The target is an endonuclease domain-containing protein from an unclassified Mesorhizobium.

Target sequence: MRGAIEGLHARKQAPIGPYVADFVLHEKNLVIEVDGEHHFTPEQMEKDRTRDAWFGRQGYRVLRFSTGGLANSFDGCIEEILGEVGVM

Starting minibinder: MAELKEIKKRFKERMKPKVAYYKANPDPKAEVMFLYEMISFAFEFFKEAEKASGGSGGSREERKEIKEVAREVFREFRKEFKKFRKKRKKQ

Predicted complex (target, then binder):
């Protein structure tokens, strides 16, 4: 089984088209977003939908975590990320 | 793996000032930035651990050990982060 995390480059605050991705692994077309408190207003959710659809059209998958989810299961969230990139 | 014990020690020492900085700056906006820093820190840990196991991820036993060490490295962060969130929720 192959785990090749050395060939992956985590980029923070990476401009991609009209957006800035807060955390991205270009080699795996994976964007990671962390949603802060009060993220779930209707206006913000529509912006997220538009942004995520645009990333999808470029071939990116977006993994979105809330601050609460990371607080309650940080290790599990990391395992989810590693699983998406084929490591661990 | 002997190298994994040294990696654990280094990352636990590196974790201390990060947690201390977050505790000194208890701003909700800083919480999201701190979480991105912790995700990046985890990625660095797994990169070094993978290199220590030969760069191909190692055996199933080695991967299990690496995950267990990761849990220990992040234990203090998880405890302190949960404490801060509880204080904010009470307000």
């Amino acid at each position: 089984m192959r785990g090749a995390i050395e060939g992956l480059h985590a980029r923070k605050q990476a401009p991609i088209g009209p957006y800035v991705a807060d955390f991205v692994l270009h080699e795996k077309n994976l964007v990671i977003e962390v949603d802060g408190e009060h993220h779930f207003t209707p206006e913000q959710m529509e912006k997220d939908r538009t942004r995520d659809a645009w990333f999808g059209r470029q071939g990116y998958r977006v993994l979105r975590f809330s601050t609460g989810g990371l607080a309650n299961s940080f290790d599990g969230c990391i395992e989810e990320i590693l699983g998406e990139v084929g490591v661990m | 793996m002997a190298e994994l014990k040294e990696i654990k020690k280094r990352f636990k020492e590196r974790m201390k000032p990060k947690v201390a900085y977050y505790k000194a700056n208890p701003d909700p906006k800083a919480e999201v930035m701190f979480l991105y820093e912790m995700i990046s820190f985890a990625f660095e840990f797994f990169k070094e651990a993978e290199k220590a196991s030969g760069g191909s991820g190692g055996s199933r036993e080695e991967r299990k050990e690496i995950k267990e060490v990761a849990r220990e490295v992040f234990r203090e962060f998880r405890k302190e982060f949960k404490k801060f969130r509880k204080k904010r929720k009470k307000q």

All structures and binding outcomes here are computational predictions, and none has been measured.

## Round 1

In the starting design, the first baseline, binder L35 touches target V34, T67 and L70, Y36 hydrogen-bonds to target D22, and A42 meets target I78. How does L35K+Y36D+A42F alter recognition?

Predicted recognition worsens sharply, and no reliable complex emerges. Burying a lysine, placing an acid beside target D22 or crowding target I78 could each be responsible.

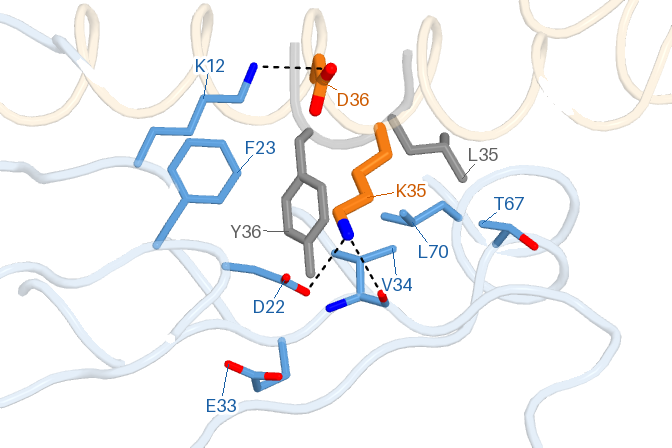
Y36D and L35K near target D22, V34 and L70, with old side chains gray, new ones orange and target residues blue. Throughout, dashed lines are the polar contacts of just the one model drawn; only those that persist from model to model count as bonds in the text.

## Round 2

Binder I39 rests against target F23 and I78, while K47 touches target I5 and hydrogen-bonds to the backbone of target L8. Does I39V+K47N bind more tightly or more loosely than the baseline?

Much more loosely, by prediction. N47 keeps the hydrogen bond but leaves target I5, V39 loses target I78, and several contacts with target V34 disappear. The shorter side chains may leave the interface underfilled.

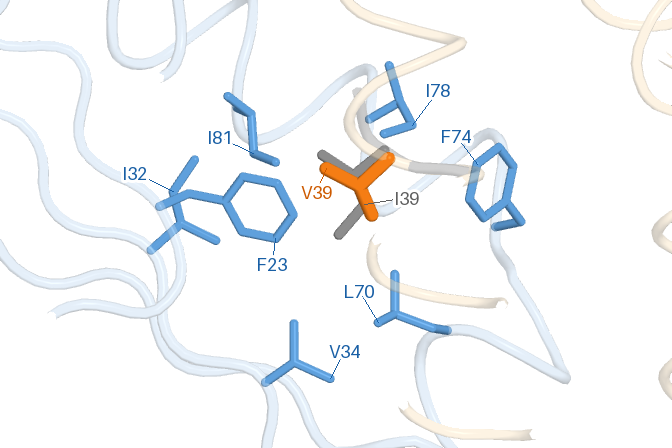
I39V among target F23, I32 and I78.

## Round 3

Binder G54 has no lasting target contact, while on helix 3, F77 touches target F74 and F81 touches target A71. Does G54A+F77Q+F81I undermine what the baseline does well?

No, it builds on it, improving predicted binding and becoming the new baseline. Q77 still meets target F74, and I81 reaches both target A71 and F74. Elsewhere, binder R71 gains target E79, while binder F74 loses target F74. Branched isoleucine may fit this hydrophobic patch better, though no single mutation can take the credit.

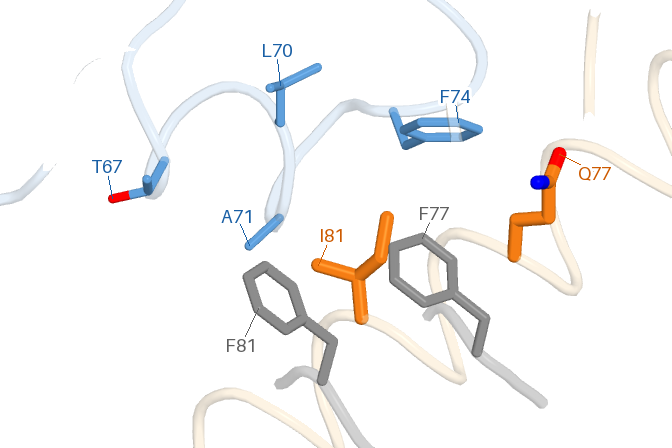
F81I and F77Q beside target A71 and F74.

## Round 4

On helix 2, binder I39 contacts target F23 and I78, and F43 sits among target L8, A10, F23, L25, I81 and L82. Would you expect I39Y+F43Y to help engagement?

No, it should hinder engagement severely, and no convincing bound arrangement is found. This greasy surface probably offers buried hydroxyls few partners, and tyrosine may be too large at position 39.

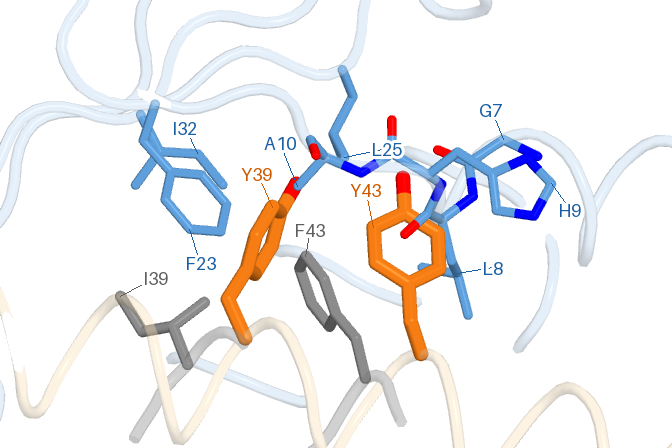
F43Y and I39Y laid onto the earlier pose, near target L8, F23 and L25.

## Round 5

Binder R63 has no steady partner, F74 lies against target D75, I78 and L82, and R78 forms a salt bridge with target D75. What does R63K+F74Y+R78I do to recognition?

Computed recognition becomes far worse, leaving the binder's placement uncertain. Isoleucine cannot replace the salt bridge, and the hydroxyl of Y74 may suit its partly hydrophobic surroundings poorly.

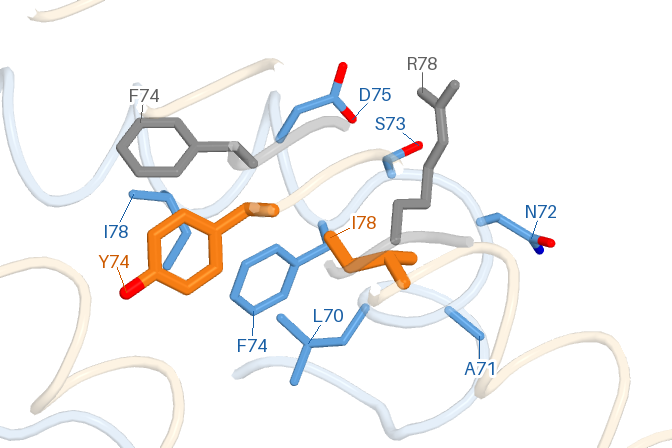
R78I and F74Y laid onto the earlier pose, near target F74, D75 and I78.

## Round 6

Binder S40 grazes target K12 and F23, F43 fills the patch around target L8 and L25, and F74 covers target I78 and L82. Is binding tighter or looser with S40G+F43L+F74R?

It is predicted to be far looser, with no dependable complex. Removing both aromatic rings likely costs hydrophobic packing, and glycine may destabilise helix 2.

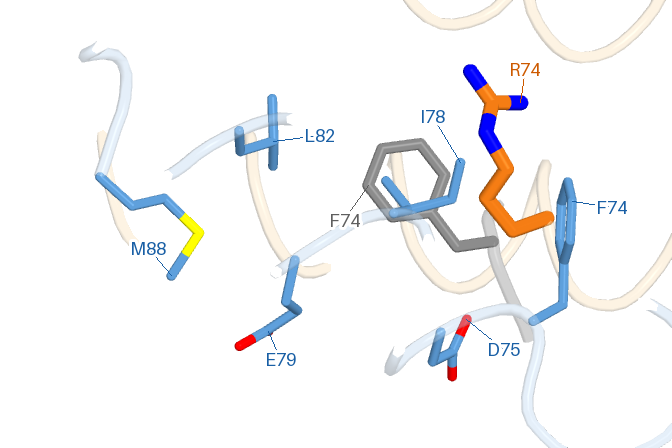
F74R near target D75, I78 and L82.

## Round 7

Binder K67 leans on target M88, S40 brushes target K12, and F43 nestles against target F23 and L25. Does S40E+F43L+K67A undercut the baseline?

Yes, modelled binding falls steeply, and the binder cannot be placed reliably. F43L is shared with the previous round, which casts suspicion on the smaller leucine without isolating its effect.

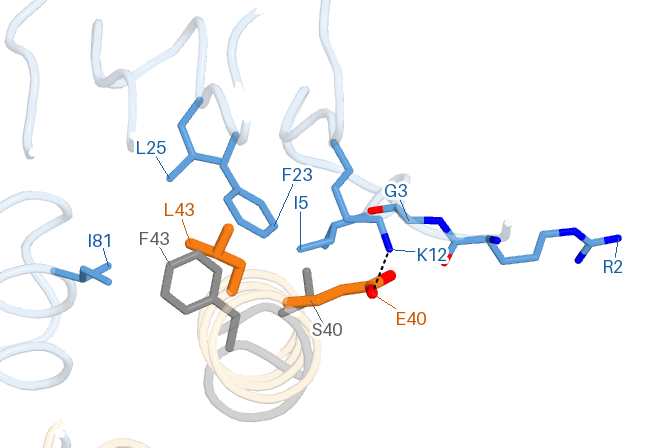
F43L and S40E near target K12, F23 and L25.

## Round 8

Binder E50 touches target I5, and K82 touches target A71. Should E50P+K82R help the binder engage?

No, it is expected to hinder engagement. P50 loses target I5, R82 only skims target A71 and N72, and binder R78 loses target N72. Proline lacks the backbone hydrogen that helices rely on, so it may distort this end of helix 2.

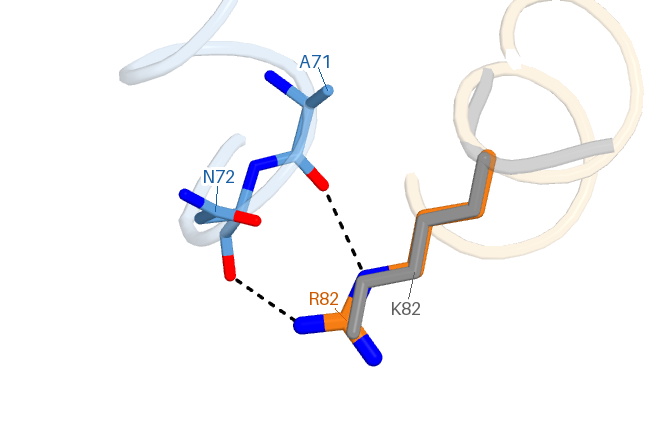
K82R beside target A71 and N72.

## Round 9

Near the end of helix 3, binder R85 touches target A71 and forms a salt bridge with target E37, which K89 just reaches. How does R85T+K89R change recognition?

Predicted recognition is about the same, and the baseline stays. T85 keeps target A71, while R89 takes over the bridge to target E37. Relocating the arginine seems to compensate for its removal.

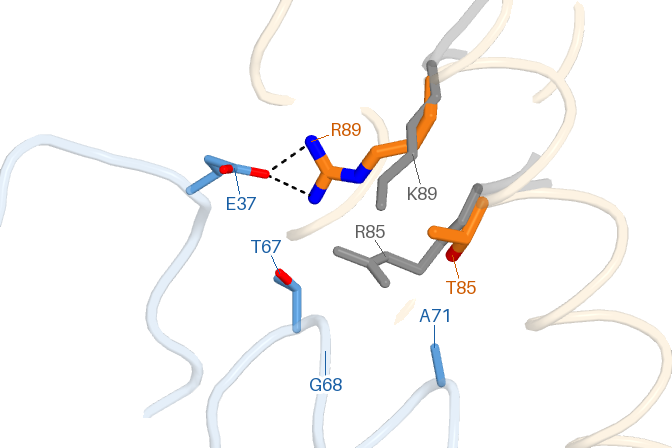
R85T and K89R near target E37 and A71.

## Round 10

Binder E31 rests on target T67, and F46 on target V87 and M88. Does E31R+F46M hold the target more tightly or more loosely?

Far more loosely, the prediction suggests, with no trustworthy bound structure. A charge reversal and the loss of a ring arrive together, and the contacts do not reveal which matters.

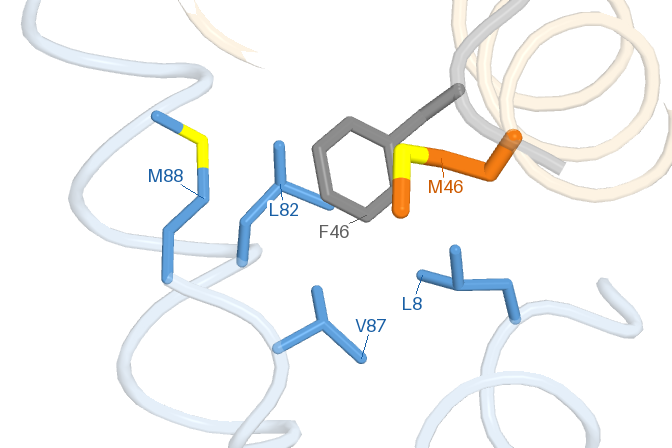
F46M laid onto the earlier pose, near target V87 and M88.

## Round 11

Early in helix 2, binder E31 meets target T67 and V32 meets target V34. Does E31H+V32Y erode the baseline's strengths?

Yes, predicted binding is much weaker, and no clear docking position remains. Tyrosine may be too bulky for valine's place, or losing E31, also replaced in round 10, may be costly.

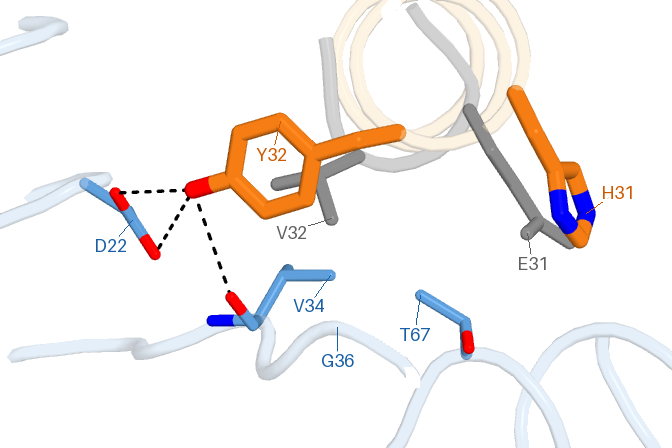
V32Y and E31H near target V34 and T67.

## Round 12

Binder F46 and R71 both touch target M88, and R71 also forms a salt bridge with target E79. Would F46I+R71L aid engagement?

No, it should greatly hinder it, and the modelled complex is unreliable. Leucine cannot pair with target E79, a plausible cost, but the contribution of I46 is unknown.

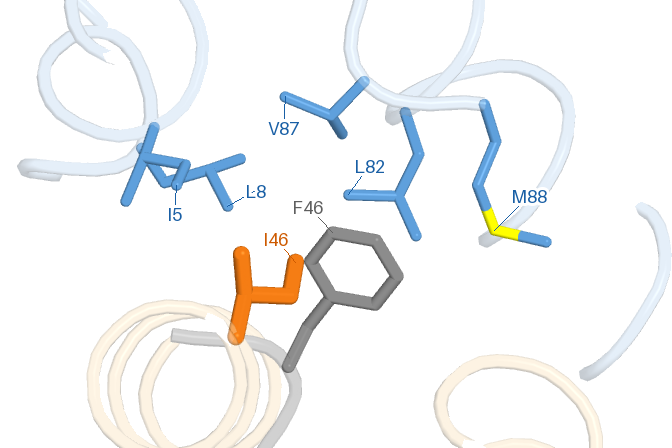
F46I laid onto the earlier pose, near target L8, V87 and M88.

## Round 13

Binder I39 contacts target F23 and I78, K47 lies along target I5 and L8, and F74 meets target D75, I78 and L82. How does recognition respond to I39V+K47R+F74Y?

Predicted recognition deteriorates greatly, with no well-defined complex. I39V and F74Y each appear in earlier large setbacks, suggesting that these hydrophobic contacts may be sensitive even to one methyl or hydroxyl group.

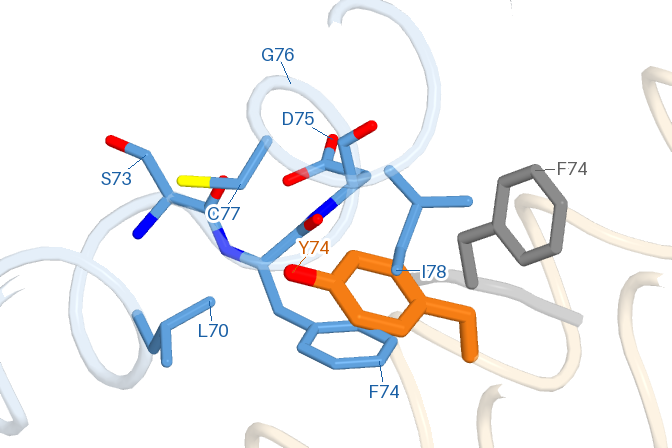
F74Y laid onto the earlier pose, near target F74, D75 and I78.

## Round 14

Binder F46 touches target V87 and M88, while R71 and R78 pair with target E79 and D75 respectively. Does F46L+R71K+R78Y tighten or loosen binding?

It loosens computed binding drastically, leaving no credible placement. Lysine retains a positive charge but tyrosine does not, so losing the bridge to target D75 is one possible cause.

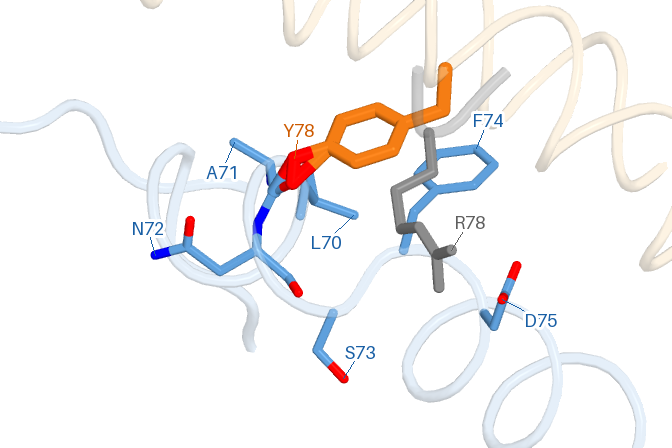
R78Y near target N72, F74 and D75.

## Round 15

Binder I39 sits against target F23 and I78, R85 pairs with target E37, and K89 grazes that same acid. Does I39T+R85M+K89R undermine the baseline?

Yes, heavily, according to the prediction. The binder shifts, T39 meets target F23, I32 and I81, and neither M85 nor R89 keeps a steady contact. Polar threonine probably suits this hydrophobic site poorly, and the compensating bridge of round 9 is absent.

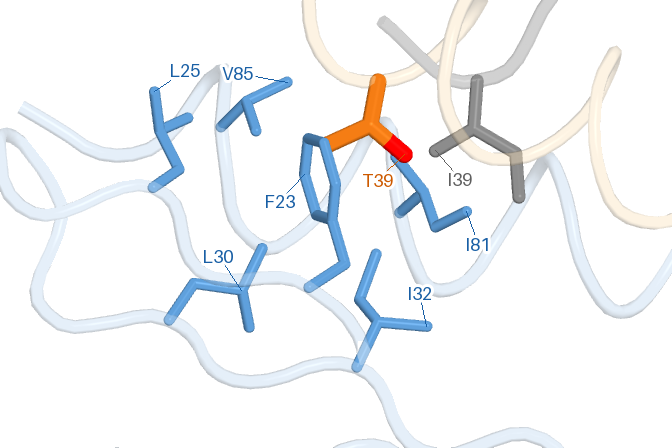
I39T near target F23, I32 and I81, with the old binder laid onto the new pose.

## Round 16

Binder V32 touches target V34, and R71 and R78 form salt bridges with target E79 and D75. Is V32N+R71K+R78K likely to help engagement?

No, engagement is predicted to suffer. K78 keeps its bridge, but K71 touches target E79 without one, and N32 only brushes target V34 and T67. Binder E31 and L35 also lose contacts. Lysine's shorter reach and looser packing early in helix 2 may both contribute.

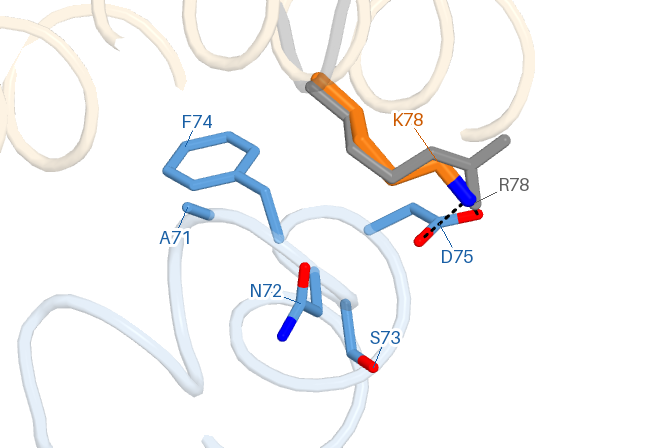
R78K beside target S73, F74 and D75.

## Round 17

Binder Y36 lies against target D22, F23 and V34, hydrogen-bonding to the V34 backbone, while F46 touches target V87 and M88. How does Y36K+F46V affect recognition?

Predicted recognition improves, and this becomes the baseline. K36 keeps the same neighbours and trades the hydrogen bond for a salt bridge with target D22, while V46 meets target L8. Binder I39 gains target L70 and F43 gains target I32, though V32 and L35 lose target V34. Charge pairing and a resettled hydrophobic core could each explain the gain.

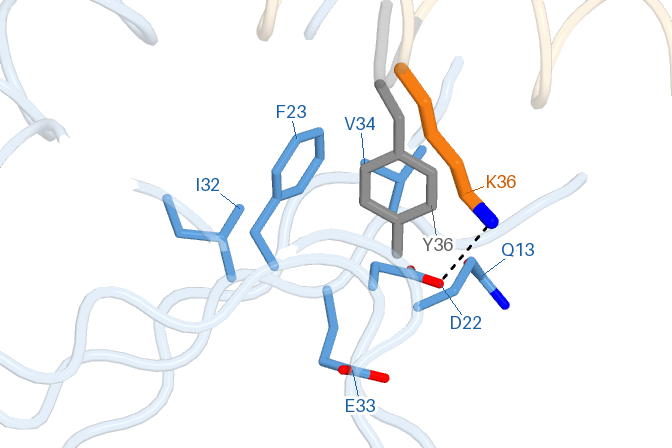
Y36K beside target D22, F23 and V34.

## Round 18

Binder L35 touches target T67 and L70, A42 faces target F74 and I78, and Q77 also meets target F74. Does L35I+A42F+Q77W compromise the baseline?

Yes, it is predicted to bind far worse. I35 keeps its partners, but F42 trades target F74 for L82, W77 has no lasting contact, and binder I39 loses target I78. The large rings may disrupt a close fit, consistent with A42F in round 1.

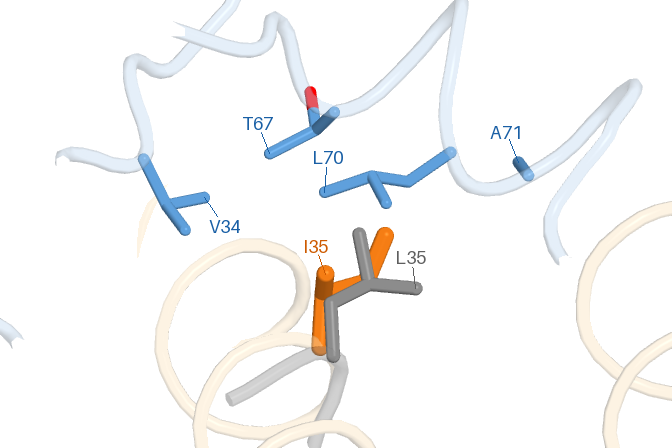
L35I near target T67 and L70.

## Round 19

Binder L35 rests on target T67 and L70, and K36 pairs with target D22. Would you expect L35F+K36E to help engagement?

No, it should hinder engagement badly. F35 adds target A71, but E36 puts a negative charge beside target D22, and binder E31 now lies near target E37. Repulsion is a likely cause, echoing Y36D, though the bulkier F35 may contribute.

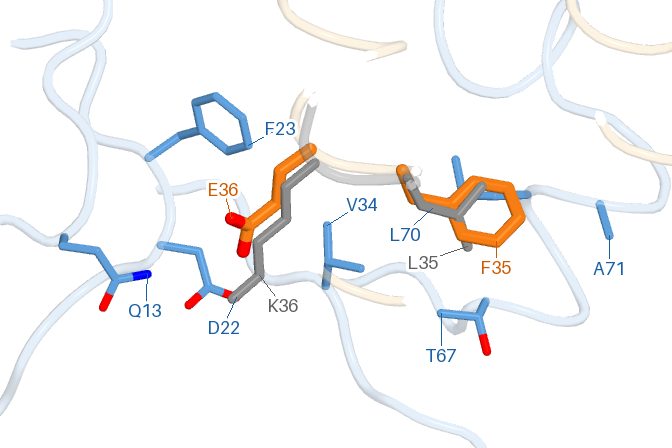
K36E and L35F near target D22, T67 and L70.

## What does this target want from a binder?

The best design comes from round 17, carries Y36K+F46V+G54A+F77Q+F81I, and is predicted to bind far better than the start.

Final sequence: MAELKEIKKRFKERMKPKVAYYKANPDPKAEVMFLKEMISFAFEFVKEAEKASAGSGGSREERKEIKEVAREVFREQRKEIKKFRKKRKKQ

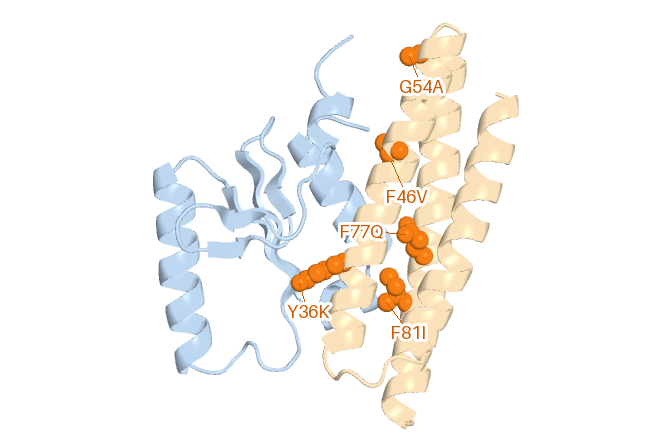
The whole final complex, with the target pale blue, the binder pale orange and side chains that differ from the start as orange spheres.

The predictions favor a hydrophobic centre. On helix 2, that means L35 against target L70, I39 against target F23, L70 and I78, a small A42 against target F74 and I78, and F43 among target L8, A10, I32 and I81. Valine suffices at binder position 46, at least alongside K36. On helix 3, binder F74 covers target I78 and L82, while Q77 and I81 meet target F74. Around this centre, the predictions favor positive side chains facing the target's acids: binder K36 with target D22, R71 with target E79, and R78 with target D75.

Because the mutations come in groups, lessons about single positions remain inferences. The predictions favor avoiding acids at binder position 36, bulk at 42, proline at 50, uncharged replacements at 71 and 78, and changes to the size or polarity of binder I39, F43 and F74.